Edits to a minibinder against a bacterial ABM domain-containing protein

The target was a bacterial ABM domain-containing protein: MSKVSMVGKITCKDGQGDAMEAVFADMVAACKDESGLEIYSYHRGDNNTYWFFALMTNQEAMKGHGQNDAMKQAMAAFGSVMAAPPEMHVTTPVVANGFDC

The starting minibinder was: GPKRIRSIYVDVEDEDGDDEVDVTVSANDEDAILIINAWNPSRGENFGQEILTDDDYEYVEADVAGFRIVVEYDDDDETATVTVTVKR

Backbone model:
């Protein structure tokens, strides 16, 4: 069975980039004990956009990520810095260097 | 390639102060993932997310970003009904 990934885009309010990146740091820290979360990264793009990638070992790891209360608490802070609803997609990795699909 | 429905997204925002909003979604079989993102900019800009990954999600209640969210799944129609109520 292939692993499970998630990709997405988060748009930040003008001038709130430092605050948004602090939210990302808190979220990543909240997930450090999720053994099934193999990769979790946030990336600064152009025009107040941020992009993320998450790689889970399987669907059970995705369930565990969704039930992580510390992550839910950290995620709440998006509400004050987001300019638009986030875009998030569950994906299946099909070919990669750097990790096994 | 074959069509797959792996995830279904429900975005919830309270711009009008409604007491209840019904959303109907379709879930693919046992591998479907339902992601509910709730963002309440009119009530202090809270954001919350619920991820449902079990095949057996006949009935779920969750509190997300100041909303009460109830999910009920009908096996016959392969339809999940998401009911959203603004918490007081």
């Amino acid at each position: 069975m292939s692993k499970v990934s998630m990709v997405g885009k988060i748009t930040c309010k003008d001038g709130q980039g430092d605050a948004m990146e602090a939210v990302f740091a808190d979220m990543v820290a909240a997930c450090k004990d999720e053994s099934g979360l193999e990769i979790y990264s946030y990336h600064r793009g152009d025009n107040n956009t941020y992009w993320f990638f998450a790689l889970m070992t399987n669907q059970e790891a995705m369930k565990g990520h969704g039930q992580n209360d510390a992550m839910k608490q950290a995620m709440a802070a998006f509400g004050s810095v987001m300019a638009a609803p986030p875009e998030m997609h569950v994906t299946t990795p099909v070919v990669a260097n750097g990790f096994d699909c | 390639g074959p069509k797959r429905i792996r995830s279904i997204y429900v975005d919830v925002e309270d711009e009008d102060g409604d007491d209840e909003v019904d959303v109907t979604v379709s879930a693919n079989d046992e591998d479907a993932i339902l992601i509910i993102n709730a963002w309440n900019p009119s009530r202090g800009e809270n954001f919350g997310q619920e991820i449902l990954t079990d095949d057996d999600y006949e009935y779920v209640e969750a509190d997300v970003a100041g909303f009460r969210i109830v999910v009920e799944y009908d096996d016959d129609d392969e339809t999940a009904t998401v009911t959203v109520t603004v918490k007081r």

All structures and effects on binding were computed rather than measured, and they may be mistaken.

(1) The first mutant combined N37Q, F47E and I51F. In the starting binder, N37 grazed target M88, F47 lay against target M75, F78, M82 and P86, and I51 met target M62 and G66. Computed binding went down sharply, and no reliable complex emerged. A charged glutamate probably suited the nonpolar surroundings of F47 poorly, although the edits were not separated.

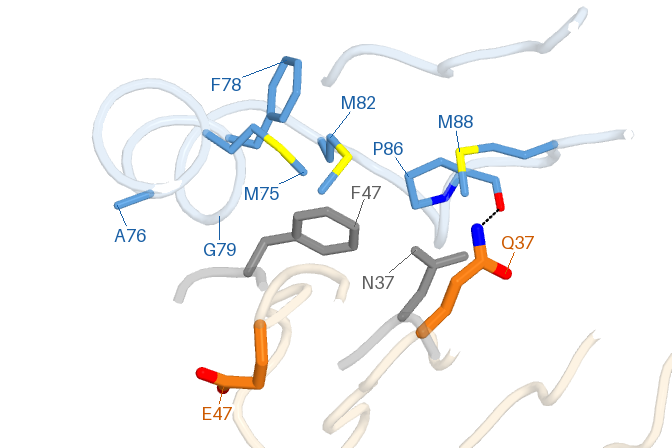
F47E and N37Q near target M75, F78, M82 and M88, with old side chains gray, new ones orange and target residues blue. The close-ups each come from a single predicted structure, whose polar contacts are dashed; some don't hold up in repeat predictions, and the text doesn't count them.

(2) W39M replaced a strand 3 tryptophan that contacted target G79, M82, A84 and P85 and hydrogen-bonded to the G79 backbone. The edit was expected to hurt greatly, and the binder's placement became uncertain. Methionine is hydrophobic but lacks the broad ring and its NH donor, either of which may have mattered.

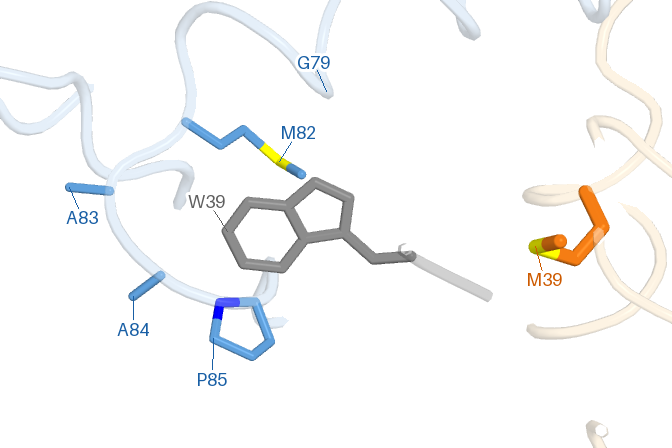
W39M beside target G79, M82, A84 and P85.

(3) V10Y enlarged a strand 1 residue that had no consistent target contact. By the model, this mutant was far less likely to bind and had no dependable pose. Interface contacts did not explain the result; tyrosine may have disturbed the binder's own fold.

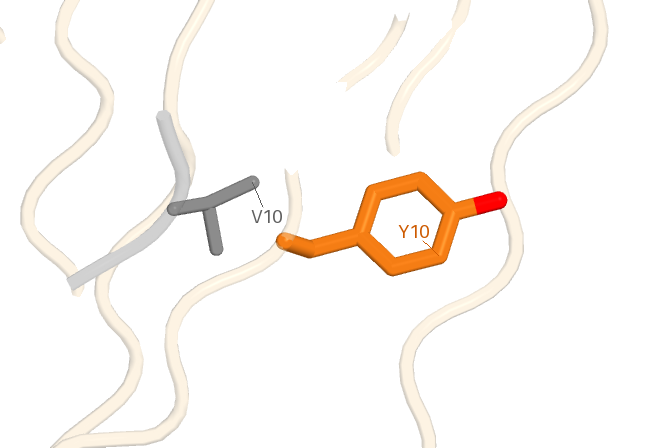
V10Y, with no target residue close enough to draw.

(4) E13R, I33E and F47R were made together. Binder E13 lay outside the interface, I33 rested on target Q59, M62 and V90, and F47 covered the patch around target F78. Computed binding fell steeply, leaving no credible arrangement. Charges at two hydrophobic contacts were a plausible cause, but no single edit could be blamed.

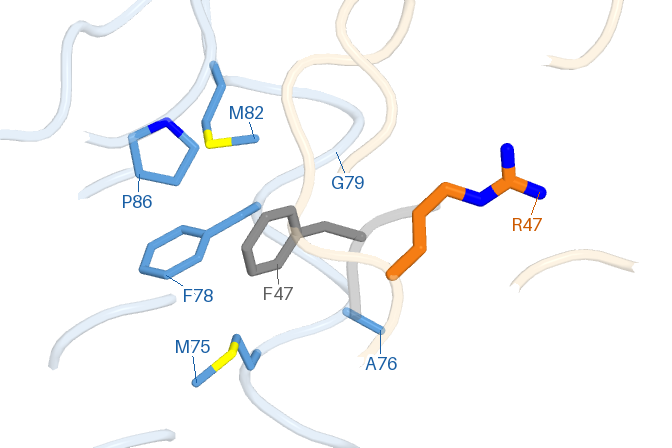
F47R near target M75, F78, M82 and P86.

(5) This mutant carried D31Q, E45D and T53D. In the binder's loops, D31 brushed target Q59 and E45 touched target S80. On strand 4, T53 contacted target Q59 and K63, with a backbone hydrogen bond to the former. The set was expected to hurt severely, and its contacts were unresolved. Aspartate favors strands less than threonine does, which may have contributed.

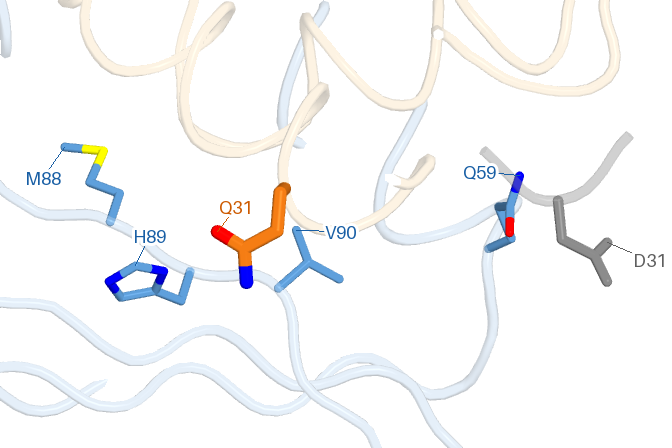
D31Q near target Q59, M88, H89 and V90.

(6) E30S, W39L and Q49W changed a loop residue without steady contacts, the tryptophan at target G79 to P85, and a strand 4 glutamine against target M75. The model rated binding much less likely and could not place the mutant reliably. Given mutant 2, losing the tryptophan may have been sufficient.

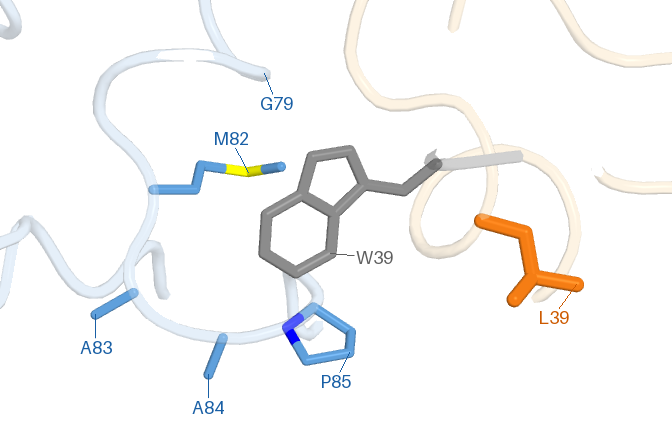
W39L beside target G79, M82 and P85.

(7) N37G, E45Y and D54K altered binder residues that respectively grazed target M88, touched target S80 and formed a salt bridge with target K63. Computed binding dropped far below the parent's, with no settled pose. Repulsion between lysines, a strand loosened by glycine or the bulk of tyrosine could each have played a part.

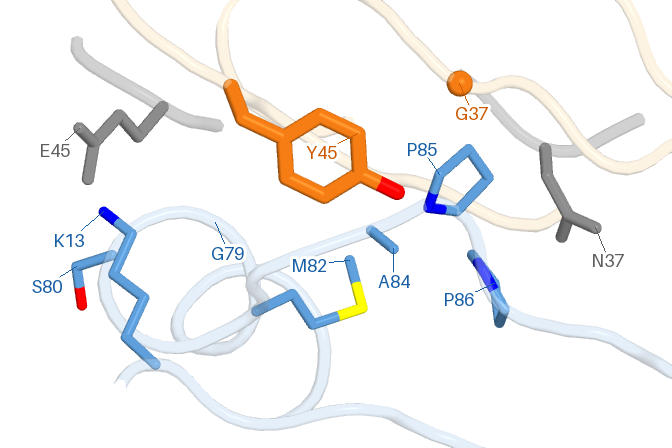
E45Y and N37G near target K13, S80 and P86.

(8) I35L exchanged a strand 3 isoleucine, which touched target M6, for its isomer. Computed binding went up, and this mutant replaced the starting design as the parent. L35 reached target M88 and V90 as well as M6, while binder N37 gained contact with target P86. Leucine branches farther from the backbone, which probably fitted this hydrophobic face of the target's sheet better.

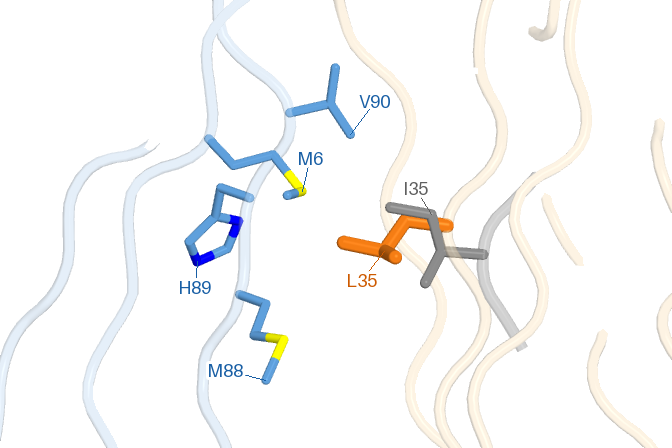
I35L beside target M6, M88, H89 and V90.

(9) D54L changed a loop aspartate that had no steady target partner in the new parent. The edit was expected to hurt badly, and no trustworthy complex formed. Direct contacts offered no explanation, though an exposed loop may accommodate aspartate better than leucine.

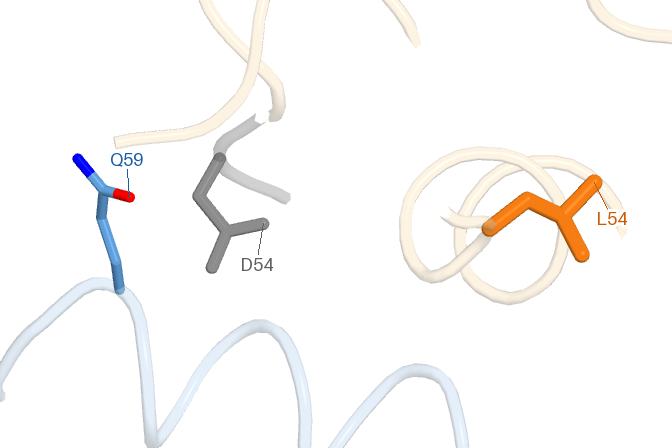
D54L near target Q59.

(10) F47M replaced the strand 4 phenylalanine, which lacked persistent target contacts in this parent. The mutant was less likely to bind, by the model. M47 also found no steady partner, and the binder shifted. Its N28 gained a hydrogen bond to target T92, and its N46 and Q49 met target M82 and M88, respectively. However, binder D22 left target P85, and W39 lost both its hydrogen bond and its packing with target G79. Those losses apparently outweighed the gains.

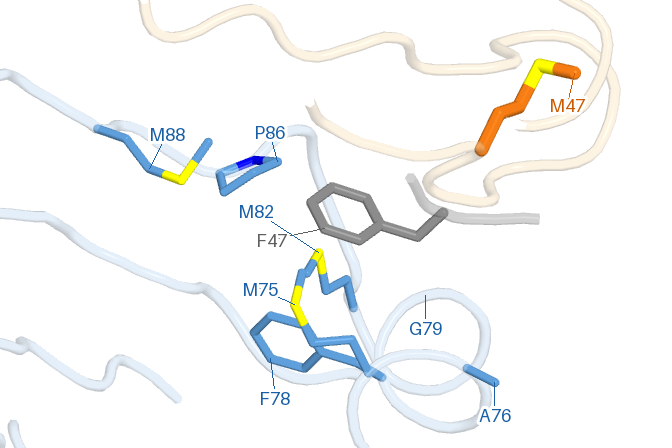
F47M near target M75, F78, M82 and M88.

(11) W39V put a small, branched side chain where the binder's tryptophan hydrogen-bonded to target G79 and covered target M82 through P85. Computed binding went down heavily, and the pose was undefined. Valine was presumably too short to span that surface, and its side chain cannot donate a hydrogen bond.

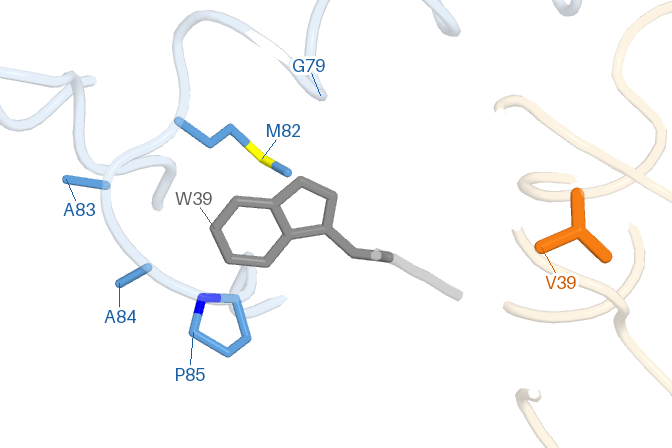
W39V beside target G79, M82, A83 and P85.

(12) E45K reversed the charge of a loop residue that only skimmed target G79. Binding became far less likely, by the model, with no clear docking position. So light a contact did not account for the effect, but the negative charge may have mattered at longer range.

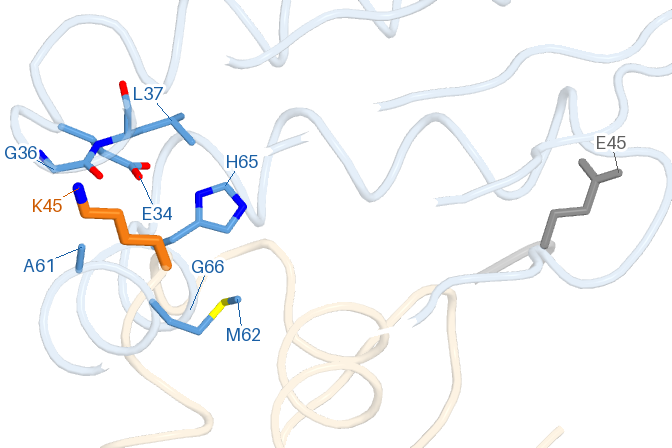
E45K with target E34, L37, M62 and H65.

(13) F47D introduced a short acidic side chain on strand 4, where the parent's ring had no stable target contact. It was expected to hurt greatly, and unlike F47M it yielded no reliable pose. The contrast suggested that hydrophobic character mattered here, with phenylalanine's shape preferred over methionine's.

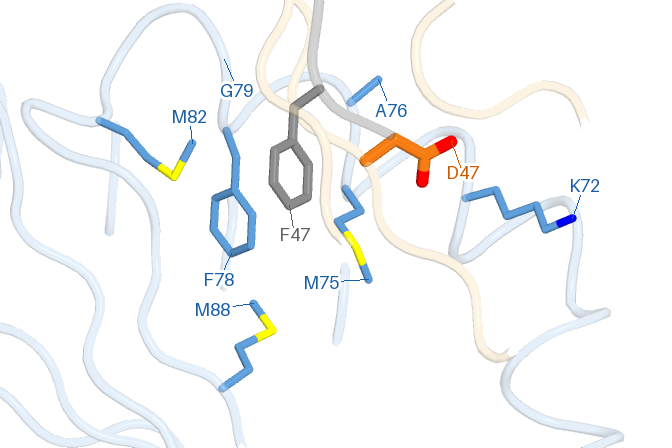
F47D near target K72, M75, F78 and M82.

(14) E50R, I51K and D56L were combined. Binder E50 and I51 made no regular target contacts in this parent, whereas loop residue D56 formed a salt bridge with target K63. Computed binding fell sharply, and new contacts could not be assigned. Removing that bridge while adding positive charge near target K63 and K72 may have been responsible.

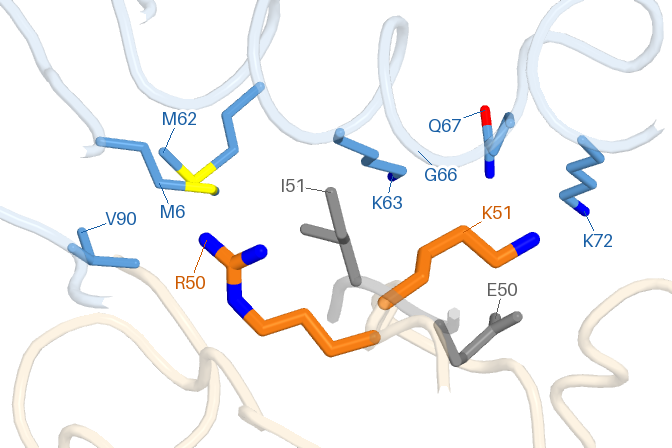
E50R and I51K near target M62, K63, G66 and K72.

(15) W39Y substituted another aromatic ring for the tryptophan lying on target G79 and M82 through P85. The model judged this mutant much less likely to bind and left its position uncertain. Although tyrosine has both a ring and a hydrogen-bond donor, the site seemed to require tryptophan's particular size and geometry.

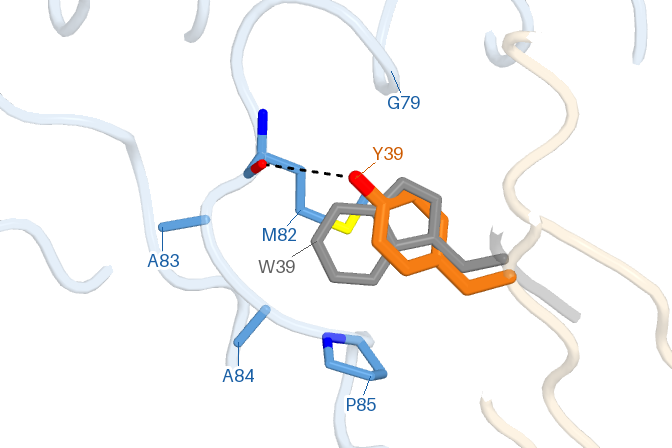
W39Y beside target G79, M82, A84 and P85.

(16) L35R, W39N and D56G replaced the leucine on target M6, M88 and V90, the tryptophan at target G79, and the aspartate paired with target K63. Together they were expected to hurt severely, and no convincing complex remained. Two hydrophobic anchors and a salt bridge were probably lost at once, so their shares were unknown.

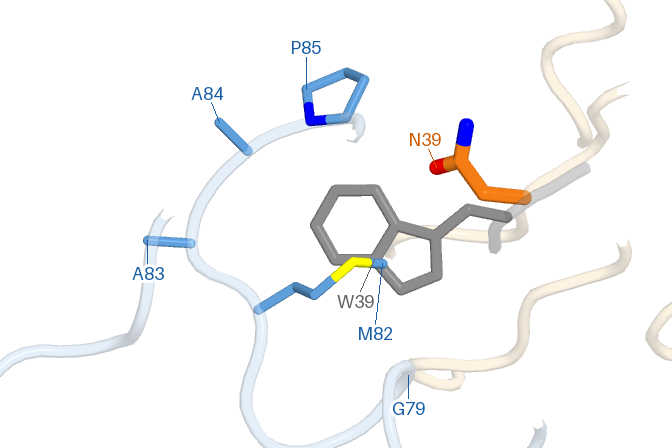
W39N beside target G79, M82 and P85.

(17) E45S shortened and neutralized the loop glutamate that lightly touched target G79. Computed binding went down by a wide margin, without a dependable pose. Taken with E45K, this suggested that the glutamate itself was useful, perhaps through attraction to nearby target K13, although the parent showed no steady bridge there.

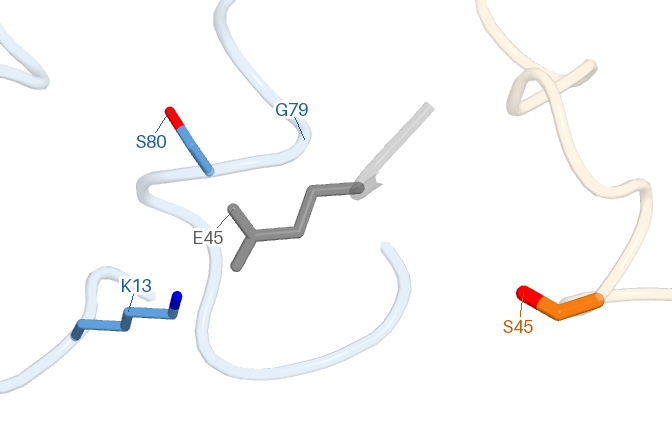
E45S near target K13, G79 and S80.

(18) D31S changed a loop aspartate with no lasting target contact in the parent. The edit was expected to help, and it was carried forward with I35L. S31 settled against target V4 and made a backbone hydrogen bond to target Q59, as did binder A32. Binder E30 also packed against and hydrogen-bonded to target T92. A smaller, uncharged residue probably let the loop approach more closely.

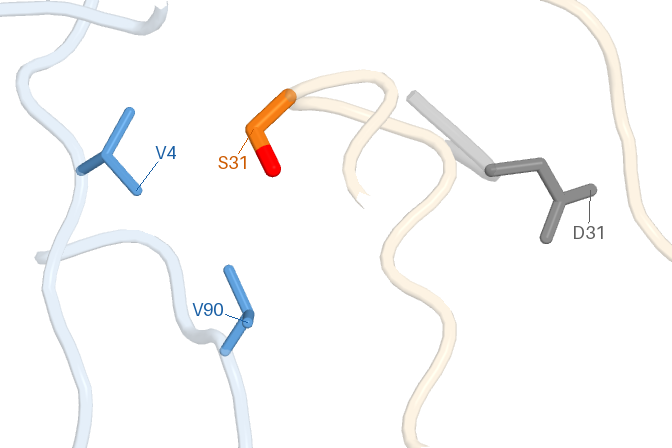
D31S beside target V4 and V90.

(19) I5L, A32G and E50L were made together. Binder I5 had no steady target contact, A32 on strand 3 made the backbone hydrogen bond to target Q59, and E50 formed a salt bridge with target K72 in this parent. By the model, the mutant was more likely to bind, and all three edits were kept. Neither leucine engaged the target consistently and G32 only brushed target Q59, but binder D54 gained a hydrogen bond to that glutamine. A local adjustment may have offset the lost interactions, though the contacts did not fully explain the gain and no edit was tested alone.

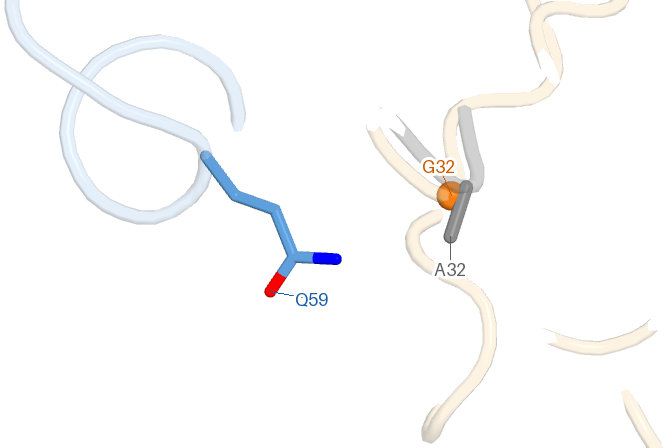
A32G beside target Q59.

The best design overall was mutant 19, which carried I5L, D31S, A32G, I35L and E50L. Its computed binding was far above that of the starting design.

Its sequence was: GPKRLRSIYVDVEDEDGDDEVDVTVSANDESGILLINAWNPSRGENFGQLILTDDDYEYVEADVAGFRIVVEYDDDDETATVTVTVKR

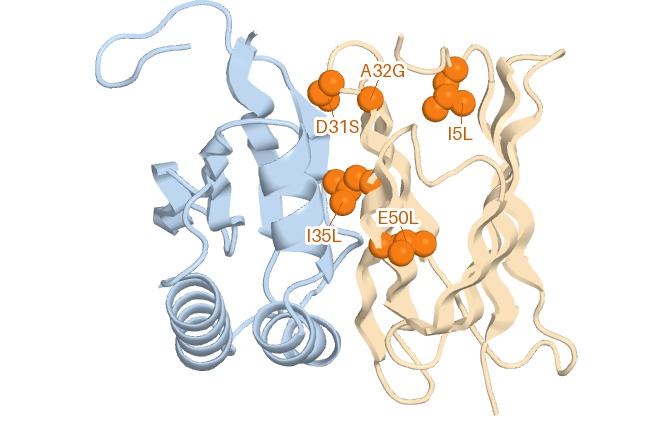
The final complex, with the target pale blue, the binder pale orange and side chains differing from the start as orange spheres.

The predictions favored a hydrophobic face on binder strands 3 and 4. Tryptophan at position 39 covered target M82 through P85 and hydrogen-bonded to the target G79 backbone; methionine, valine and tyrosine were each poor substitutes. Leucine was preferred to isoleucine at position 35, against target M88 and V90. Phenylalanine was the best residue tried at position 47 and, in the final complex, lay against target M75, F78, M82 and P86. Binder I33 and I51 extended the packing around target M62, although neither was edited alone.

Around that face, the predictions favored polar loop residues: a small serine at position 31, beside target V4 and Q59, and acidic side chains elsewhere. In the final complex, binder E45 and D56 formed salt bridges with target K13 and K63, respectively, and binder D54 hydrogen-bonded to target Q59. The model disfavored replacing binder W39, E45 or D54, placing tyrosine at position 10, and putting charges on the hydrophobic face, although only F47D tested such a charge in isolation.